The target is Polyketide cyclase / dehydrase and lipid transport.

Target sequence: MTYEHGQQPHQHVRTHAGESAPFHFENRWRVNARLADVWSVLSEIESWPQWWPGLPVAVPADDEIVPGSRADIQVDSPIGVTLSFGIELQDTDPPNFVMFSAAGDLRGTGVWSLQQTGPITTISSVWCVTTRRMSIRMMRPVATWMHSRVMSAGHHGLVARLNRLMP

Starting binder: SNLAGYTKEETIKELKDMAAFQKGFSKEEIKNNVASLSPEDKEEAKDIFRLALEDPEIMEKASVAFEEKGVVKNKEELRELFRELIEVN

In silico complex, binder last:
Amino acid sequence: MTYEHGQQPHQHVRTHAGESAPFHFENRWRVNARLADVWSVLSEIESWPQWWPGLPVAVPADDEIVPGSRADIQVDSPIGVTLSFGIELQDTDPPNFVMFSAAGDLRGTGVWSLQQTGPITTISSVWCVTTRRMSIRMMRPVATWMHSRVMSAGHHGLVARLNRLMP
Amino acid sequence: SNLAGYTKEETIKELKDMAAFQKGFSKEEIKNNVASLSPEDKEEAKDIFRLALEDPEIMEKASVAFEEKGVVKNKEELRELFRELIEVN
């Protein structure tokens, strides 16, 4: 697997029969917080439902954030479609990035990377996924918008969480 | 049925999610959404609608969902919508 943070065309999801053409999503959050504090909040996967509206389920199967660690995730989209999938960490370099695979309603790979410039930590994410779900395939014309709404909710939730922890 | 390889439970789940997605769309907008799908996706969506028309339990559960979202007023209106969606080019 080749990965280039923010440089999406090099992660290939080979589709299987009955799966969509791949979806590619990118996102960037900027928060006024130290990189270590942002990493601490993001690495507590079991706490994601407490601050990330639209992500009601995040259940780690493993105690550590290391390659091979898994978690079950459920996302409620802004229009009421629920996605359930598992993630498995493939590579980590705390506090700088994590690479993971996904399987379930979404199948593919993603990367989150963190970089601090002055007082601002930037969190960049790239997903390349496919799906067998016909209802999700019907939503392709609006998939980018829906992804943006889920990520915007996460951004605001993260800011609020950091403000409570770091008054 | 066997057209798309969907179980009854999978078909019901897809239809409930479609009802959520279609909230706020007119019937003409729903037809246009189906028309805009790739040929493969369009036929697979039509298979889901055919399965609902063939199985009373699937139709009943789909009707509850579509009525709750305000897409149709009753089950017969949903049957007619699905018949129309199957014919979209």

Every structure and outcome here is a computed view of the interface, not a laboratory measurement.

Trial 1 makes the edits K13R, E14Y and A20E in the binder's first helix. K13 lies against target R133, and A20 grazes target I79. E14 forms a salt bridge with R133 and hydrogen bonds to target S135 and the backbone of M134 and S135. Which binds more strongly, the variant or the starting incumbent?

Prediction: The incumbent, by far. The variant finds no reliable pose. Losing the E14 carboxylate is a plausible cause, since tyrosine cannot reproduce its charge pairing, though no edit is isolated.

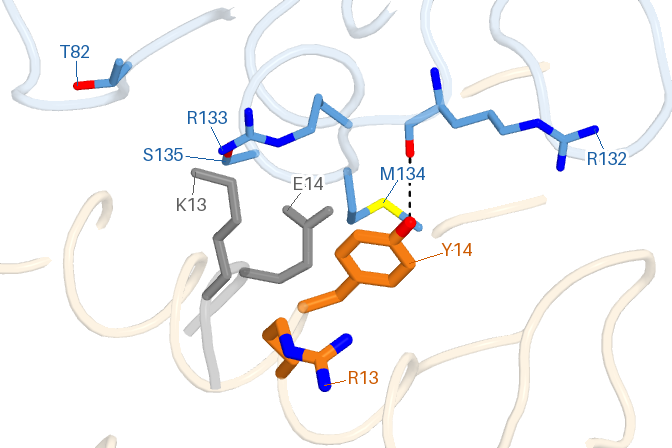
E14Y and K13R beside target R133, M134 and S135, with old side chains gray, new ones orange and target residues blue. Throughout, dashed lines are the polar contacts of just the one model drawn; the text counts only contacts that most of the models share.

Trial 2 combines D17S in helix 1 with D41F and E44D in helix 3. D17 touches target V81 and pairs with target R133, while D41 and E44 each touch target M134 and pair with target R137. How does affinity change?

Prediction: Affinity falls steeply, and the binder cannot be placed with confidence. Removing two acids and shortening another probably leaves the target's arginines poorly matched.

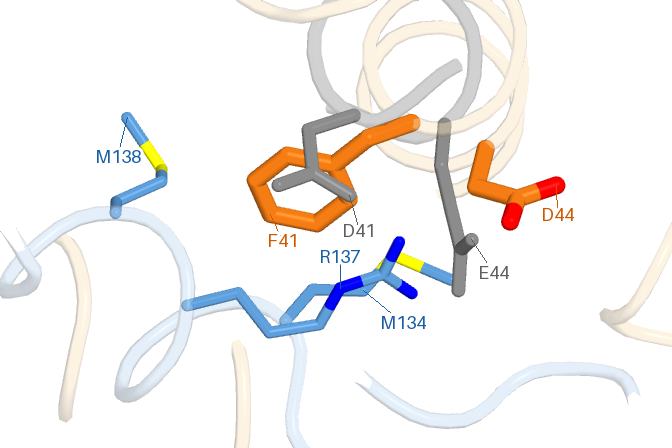
D41F and E44D near target M134, R137 and M138.

Trial 3 changes helix 3 with E40L, D41F and I48L. E40 has no lasting target contact, D41 pairs with target R137, and both D41 and I48 rest on target M134. Does the variant outperform the incumbent at binding?

Prediction: No, it underperforms badly, with no dependable pose. A lost salt bridge and reshaped packing around M134 could both contribute.

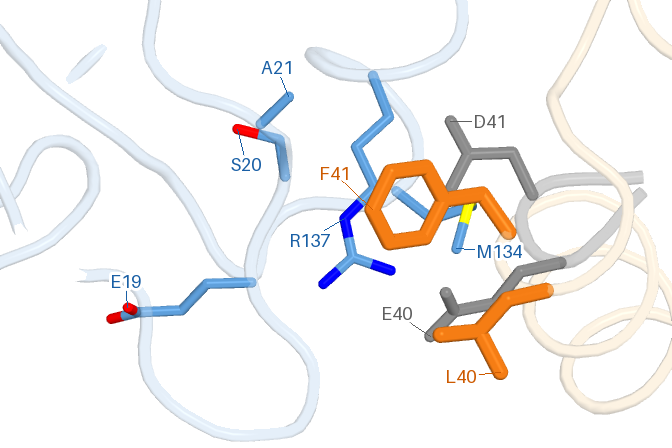
D41F and E40L with target M134 and R137.

Trial 4 brings E14Q and F21Y. E14 makes the polar network with target R133, M134 and S135, while F21 sits among target I79, M138, M139 and V142. Does the variant hold onto the target as well as before?

Prediction: No, it holds far less well, and its placement is uncertain. Both edits look conservative, but glutamine gives up a charge beside an arginine and tyrosine brings a hydroxyl to a nonpolar patch. Either might be costly.

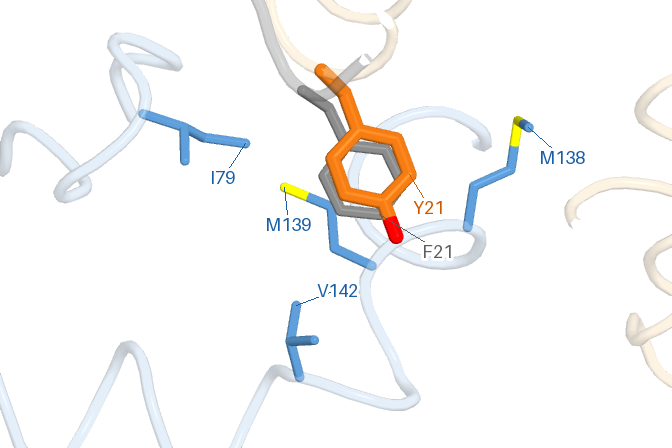
F21Y among target I79, M138, M139 and V142.

Trial 5 pairs D17F with D55N. D17 contacts target V81 and R133, whereas D55, in a loop, has no regular partner on the target. Is this variant worth pursuing for binding?

Prediction: No, it is expected to bind much worse, and no convincing pose emerges. A bulky ring may fit poorly where a small acid meets R133, although D55N cannot be excluded.

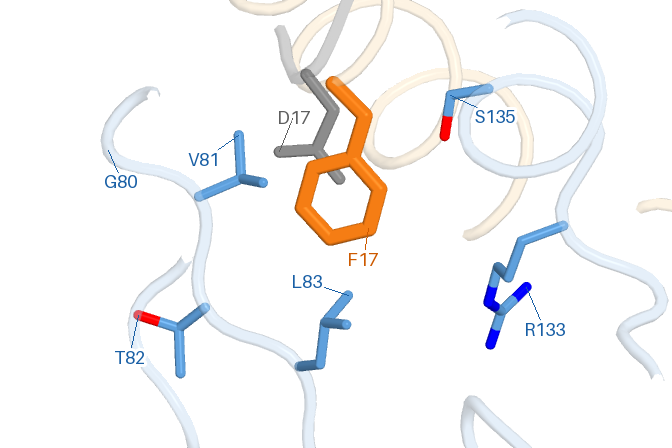
D17F near target V81, T82 and R133.

Trial 6 makes A4F in the N-terminal loop, I58L in helix 4 and R83K in helix 5. None of the original residues touches the target consistently. Which ranks higher for binding, variant or incumbent?

Prediction: The variant appears stronger and becomes the incumbent, carrying all three edits forward. The new side chains make no steady target contact either. Elsewhere, binder K13 gains a salt bridge to target D105, and binder F21 loses its packing with target V142. An indirect adjustment is possible, but the contacts do not reveal which edit helps.

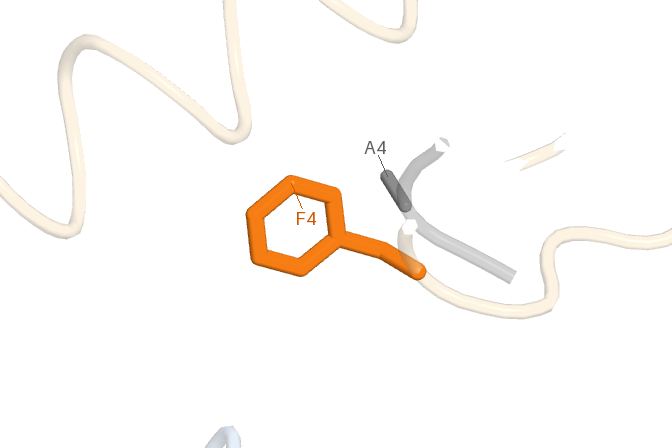
A4F, with no target residue close enough to draw.

Trial 7 introduces K13R, D17A and D41L. K13 pairs with target D105 and lies beside target R133. D17 meets target V81 and R133, and D41 meets target M134 and R137. What happens to affinity?

Prediction: Affinity falls. R13 keeps the lysine's contacts, A17 still touches V81, and L41 leans on R137, but the salt bridges from 17 and 41 disappear. Binder M18 and F21 also lose contact with target M138 as the packing shifts. The missing charges probably matter, though a pose survives without them.

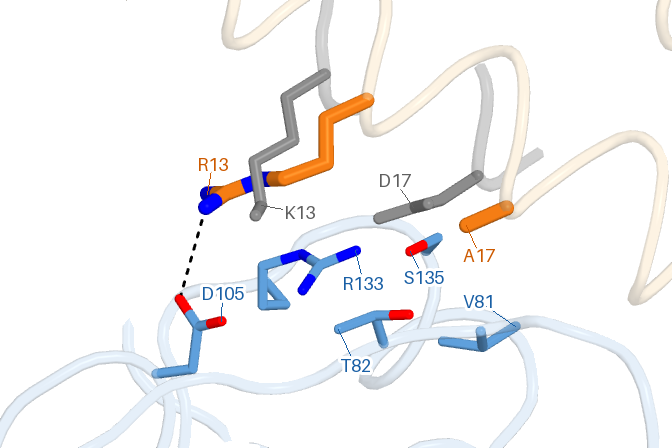
K13R and D17A with target V81, D105 and R133.

Trial 8 applies F21L, L37H and I48E. F21 rests against target I79, M138 and M139, the loop residue L37 against M138, and I48 against target M134. Does this variant bind better than the incumbent?

Prediction: No, it does far worse and lacks a trustworthy pose. Putting polar or charged groups against the methionines likely spoils nonpolar packing, and the smaller side chain at 21 may add to that.

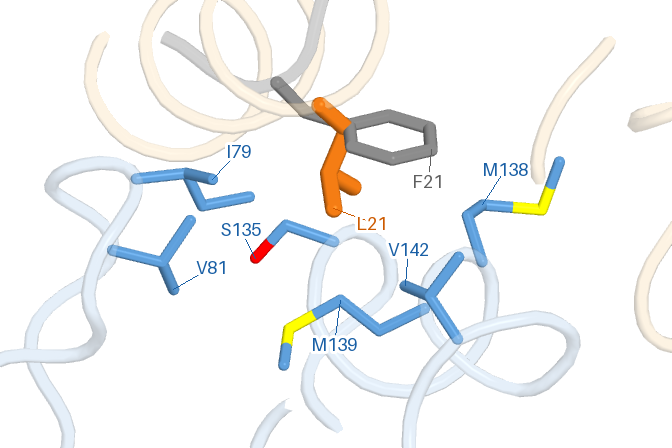
F21L beside target I79, M138 and M139.

Trial 9 couples K13R with F21P, both in helix 1. K13 contacts target D105 and R133, and F21 covers target I79, M138 and M139. Is the hold on the target maintained?

Prediction: No, it weakens. R13 preserves the contacts, but P21 only brushes I79. Binder N33 comes to touch M138, while binder D41 leaves target M134. Loss of the ring's packing is the likeliest explanation, and proline may also strain the helix.

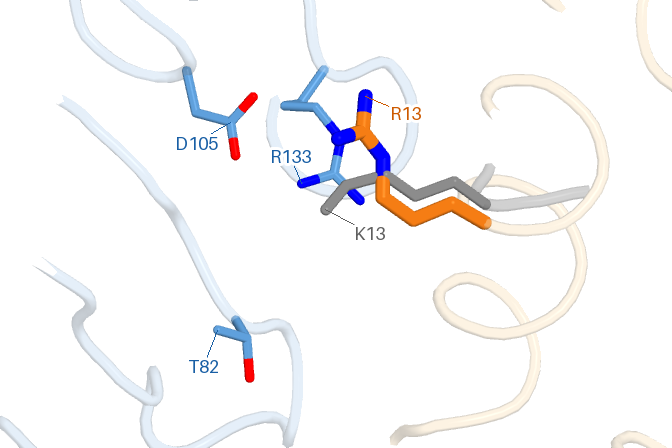
K13R near target T82, D105 and R133.

Trial 10 makes D17N and F21W. D17 lies on target V81 and pairs with target R133, and F21 occupies the target's I79, M138 and M139 patch. Does this combination merit pursuing?

Prediction: No, modelled binding is much worse, with no well-defined pose. Asparagine cannot supply the charge, and tryptophan may be too large for the patch, but their effects cannot be separated.

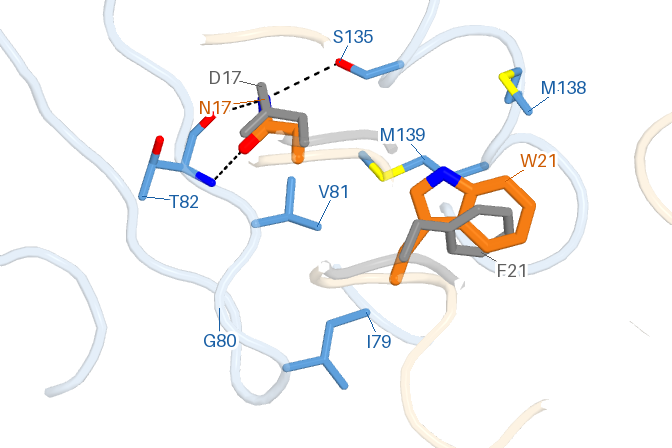
F21W and D17N with target I79, V81, M138 and M139.

Trial 11 joins K13R to K16E in helix 1. K13 pairs with target D105 while lying close to the like-charged target R133, and K16 has no stable target contact. Which is the stronger binder, variant or incumbent?

Prediction: The variant looks stronger, and both edits pass into the incumbent. R13 retains the same partners, E16 gains none, and binder N33 now hydrogen bonds to the backbone of target M138. Reversing the charge at 16 may ease repulsion near R133. K13R also appears in losing variants and is never tested alone, so neither edit can take the credit.

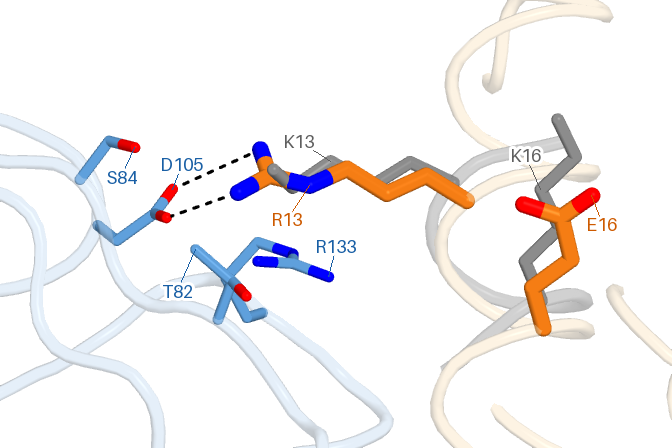
K13R and K16E near target T82, S84, D105 and R133.

Trial 12 makes Y6F in the N-terminal loop and A20S in helix 1. Y6 skims target R132, M134 and R137, and A20 lightly touches target I79 and V81. How does affinity respond?

Prediction: Affinity drops sharply. F6 skims only R132, and S20 grazes target I79 and G80. Binder D41 gains packing against R137, but binder E14 loses a hydrogen bond to target S135, binder M18 loses its packing there, and binder N33 loses its backbone bond. Small changes at the rim may disturb how the central contacts sit.

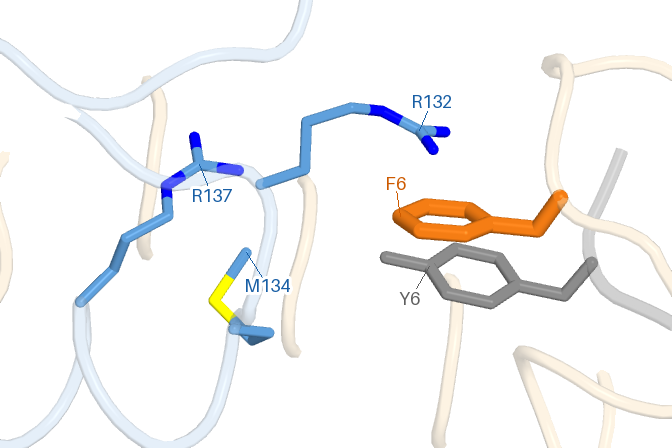
Y6F beside target R132, M134 and R137.

Trial 13 introduces R13G and F21V. R13 pairs with target D105 and lies along target R133, while F21 contacts target I79, M138 and M139. Does the variant outdo the incumbent at binding?

Prediction: No, it falls far short and has no reliable placement. Glycine removes the salt bridge and valine has less reach than phenylalanine. Both may also make helix 1 less stable.

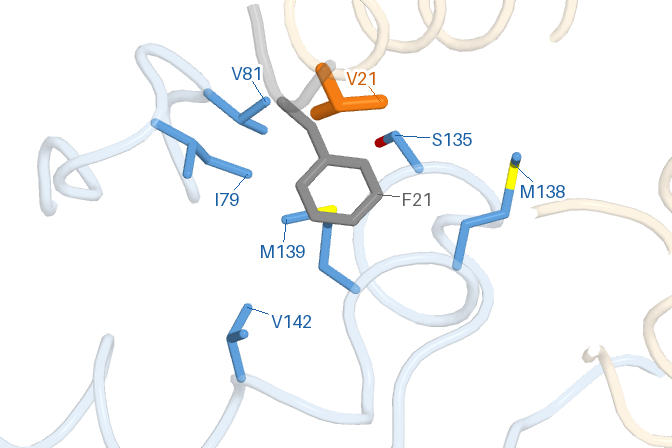
F21V with target I79, V81, M138 and M139.

Trial 14 makes E14Y and D41Y. E14 bonds with target R133, M134 and S135, and D41 touches M134 and pairs with target R137. Does the variant grip the target as well as the incumbent?

Prediction: No, its grip is far weaker, and the pose is unresolved. Every variant that replaces E14 fares this way, suggesting that its carboxylate is important, although each carries other edits too.

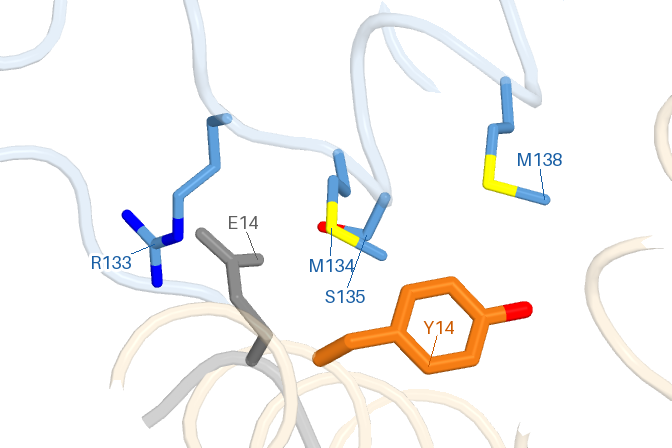
E14Y near target R133, M134 and S135.

Trial 15 combines L3K in the N-terminal loop with T11V and Q22F in helix 1. L3 and T11 make no persistent target contact, and Q22 just reaches target M138. Is the variant worth taking forward for binding?

Prediction: Yes, it is expected to bind better, and all three edits are kept. F22 settles against M138, K3 and V11 have no steady partners, and binder D41 loses its packing with target M134. Aromatic rings pair well with methionine, making Q22F a plausible contributor, though it is not isolated.

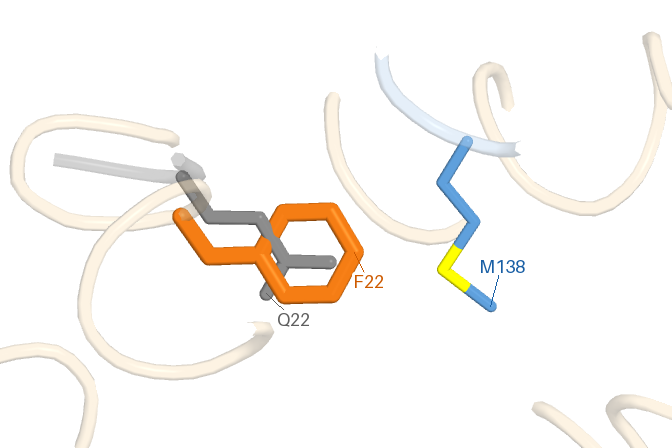
Q22F beside target M138.

The best design is the trial 15 variant, which carries L3K, A4F, T11V, K13R, K16E, Q22F, I58L and R83K. It is predicted to bind far better than the start, with a confidently modelled interface.

Final binder: SNKFGYTKEEVIRELEDMAAFFKGFSKEEIKNNVASLSPEDKEEAKDIFRLALEDPELMEKASVAFEEKGVVKNKEELRELFKELIEVN

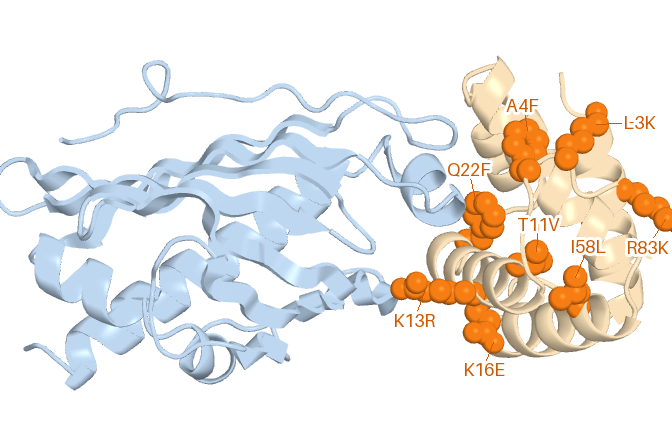
The final complex, with the target pale blue, the binder pale orange and side chains that differ from the start as orange spheres.

The predictions favor a binder that meets the target's arginines with acids and its methionines with nonpolar side chains. Binder E14 and D17 pair with target R133, and binder D41 and E44 with target R137. E14 also bonds to the target backbone at M134 and S135, while a basic residue at binder position 13 reaches target D105.

For packing, the favored arrangement has binder F21 against target I79, M138 and M139, binder M18, F22 and L37 around M138, and binder A45 and I48 on target M134. Binder N33 adds a hydrogen bond to the backbone of M138.

The predictions argue against removing the interface acids, replacing F21, putting polar groups at 37 and 48, or assuming that rim positions such as 6 and 20 are free to change. These lessons are inferences from combined edits, but every improvement leaves those acids and F21 intact and changes residues around them or away from the interface.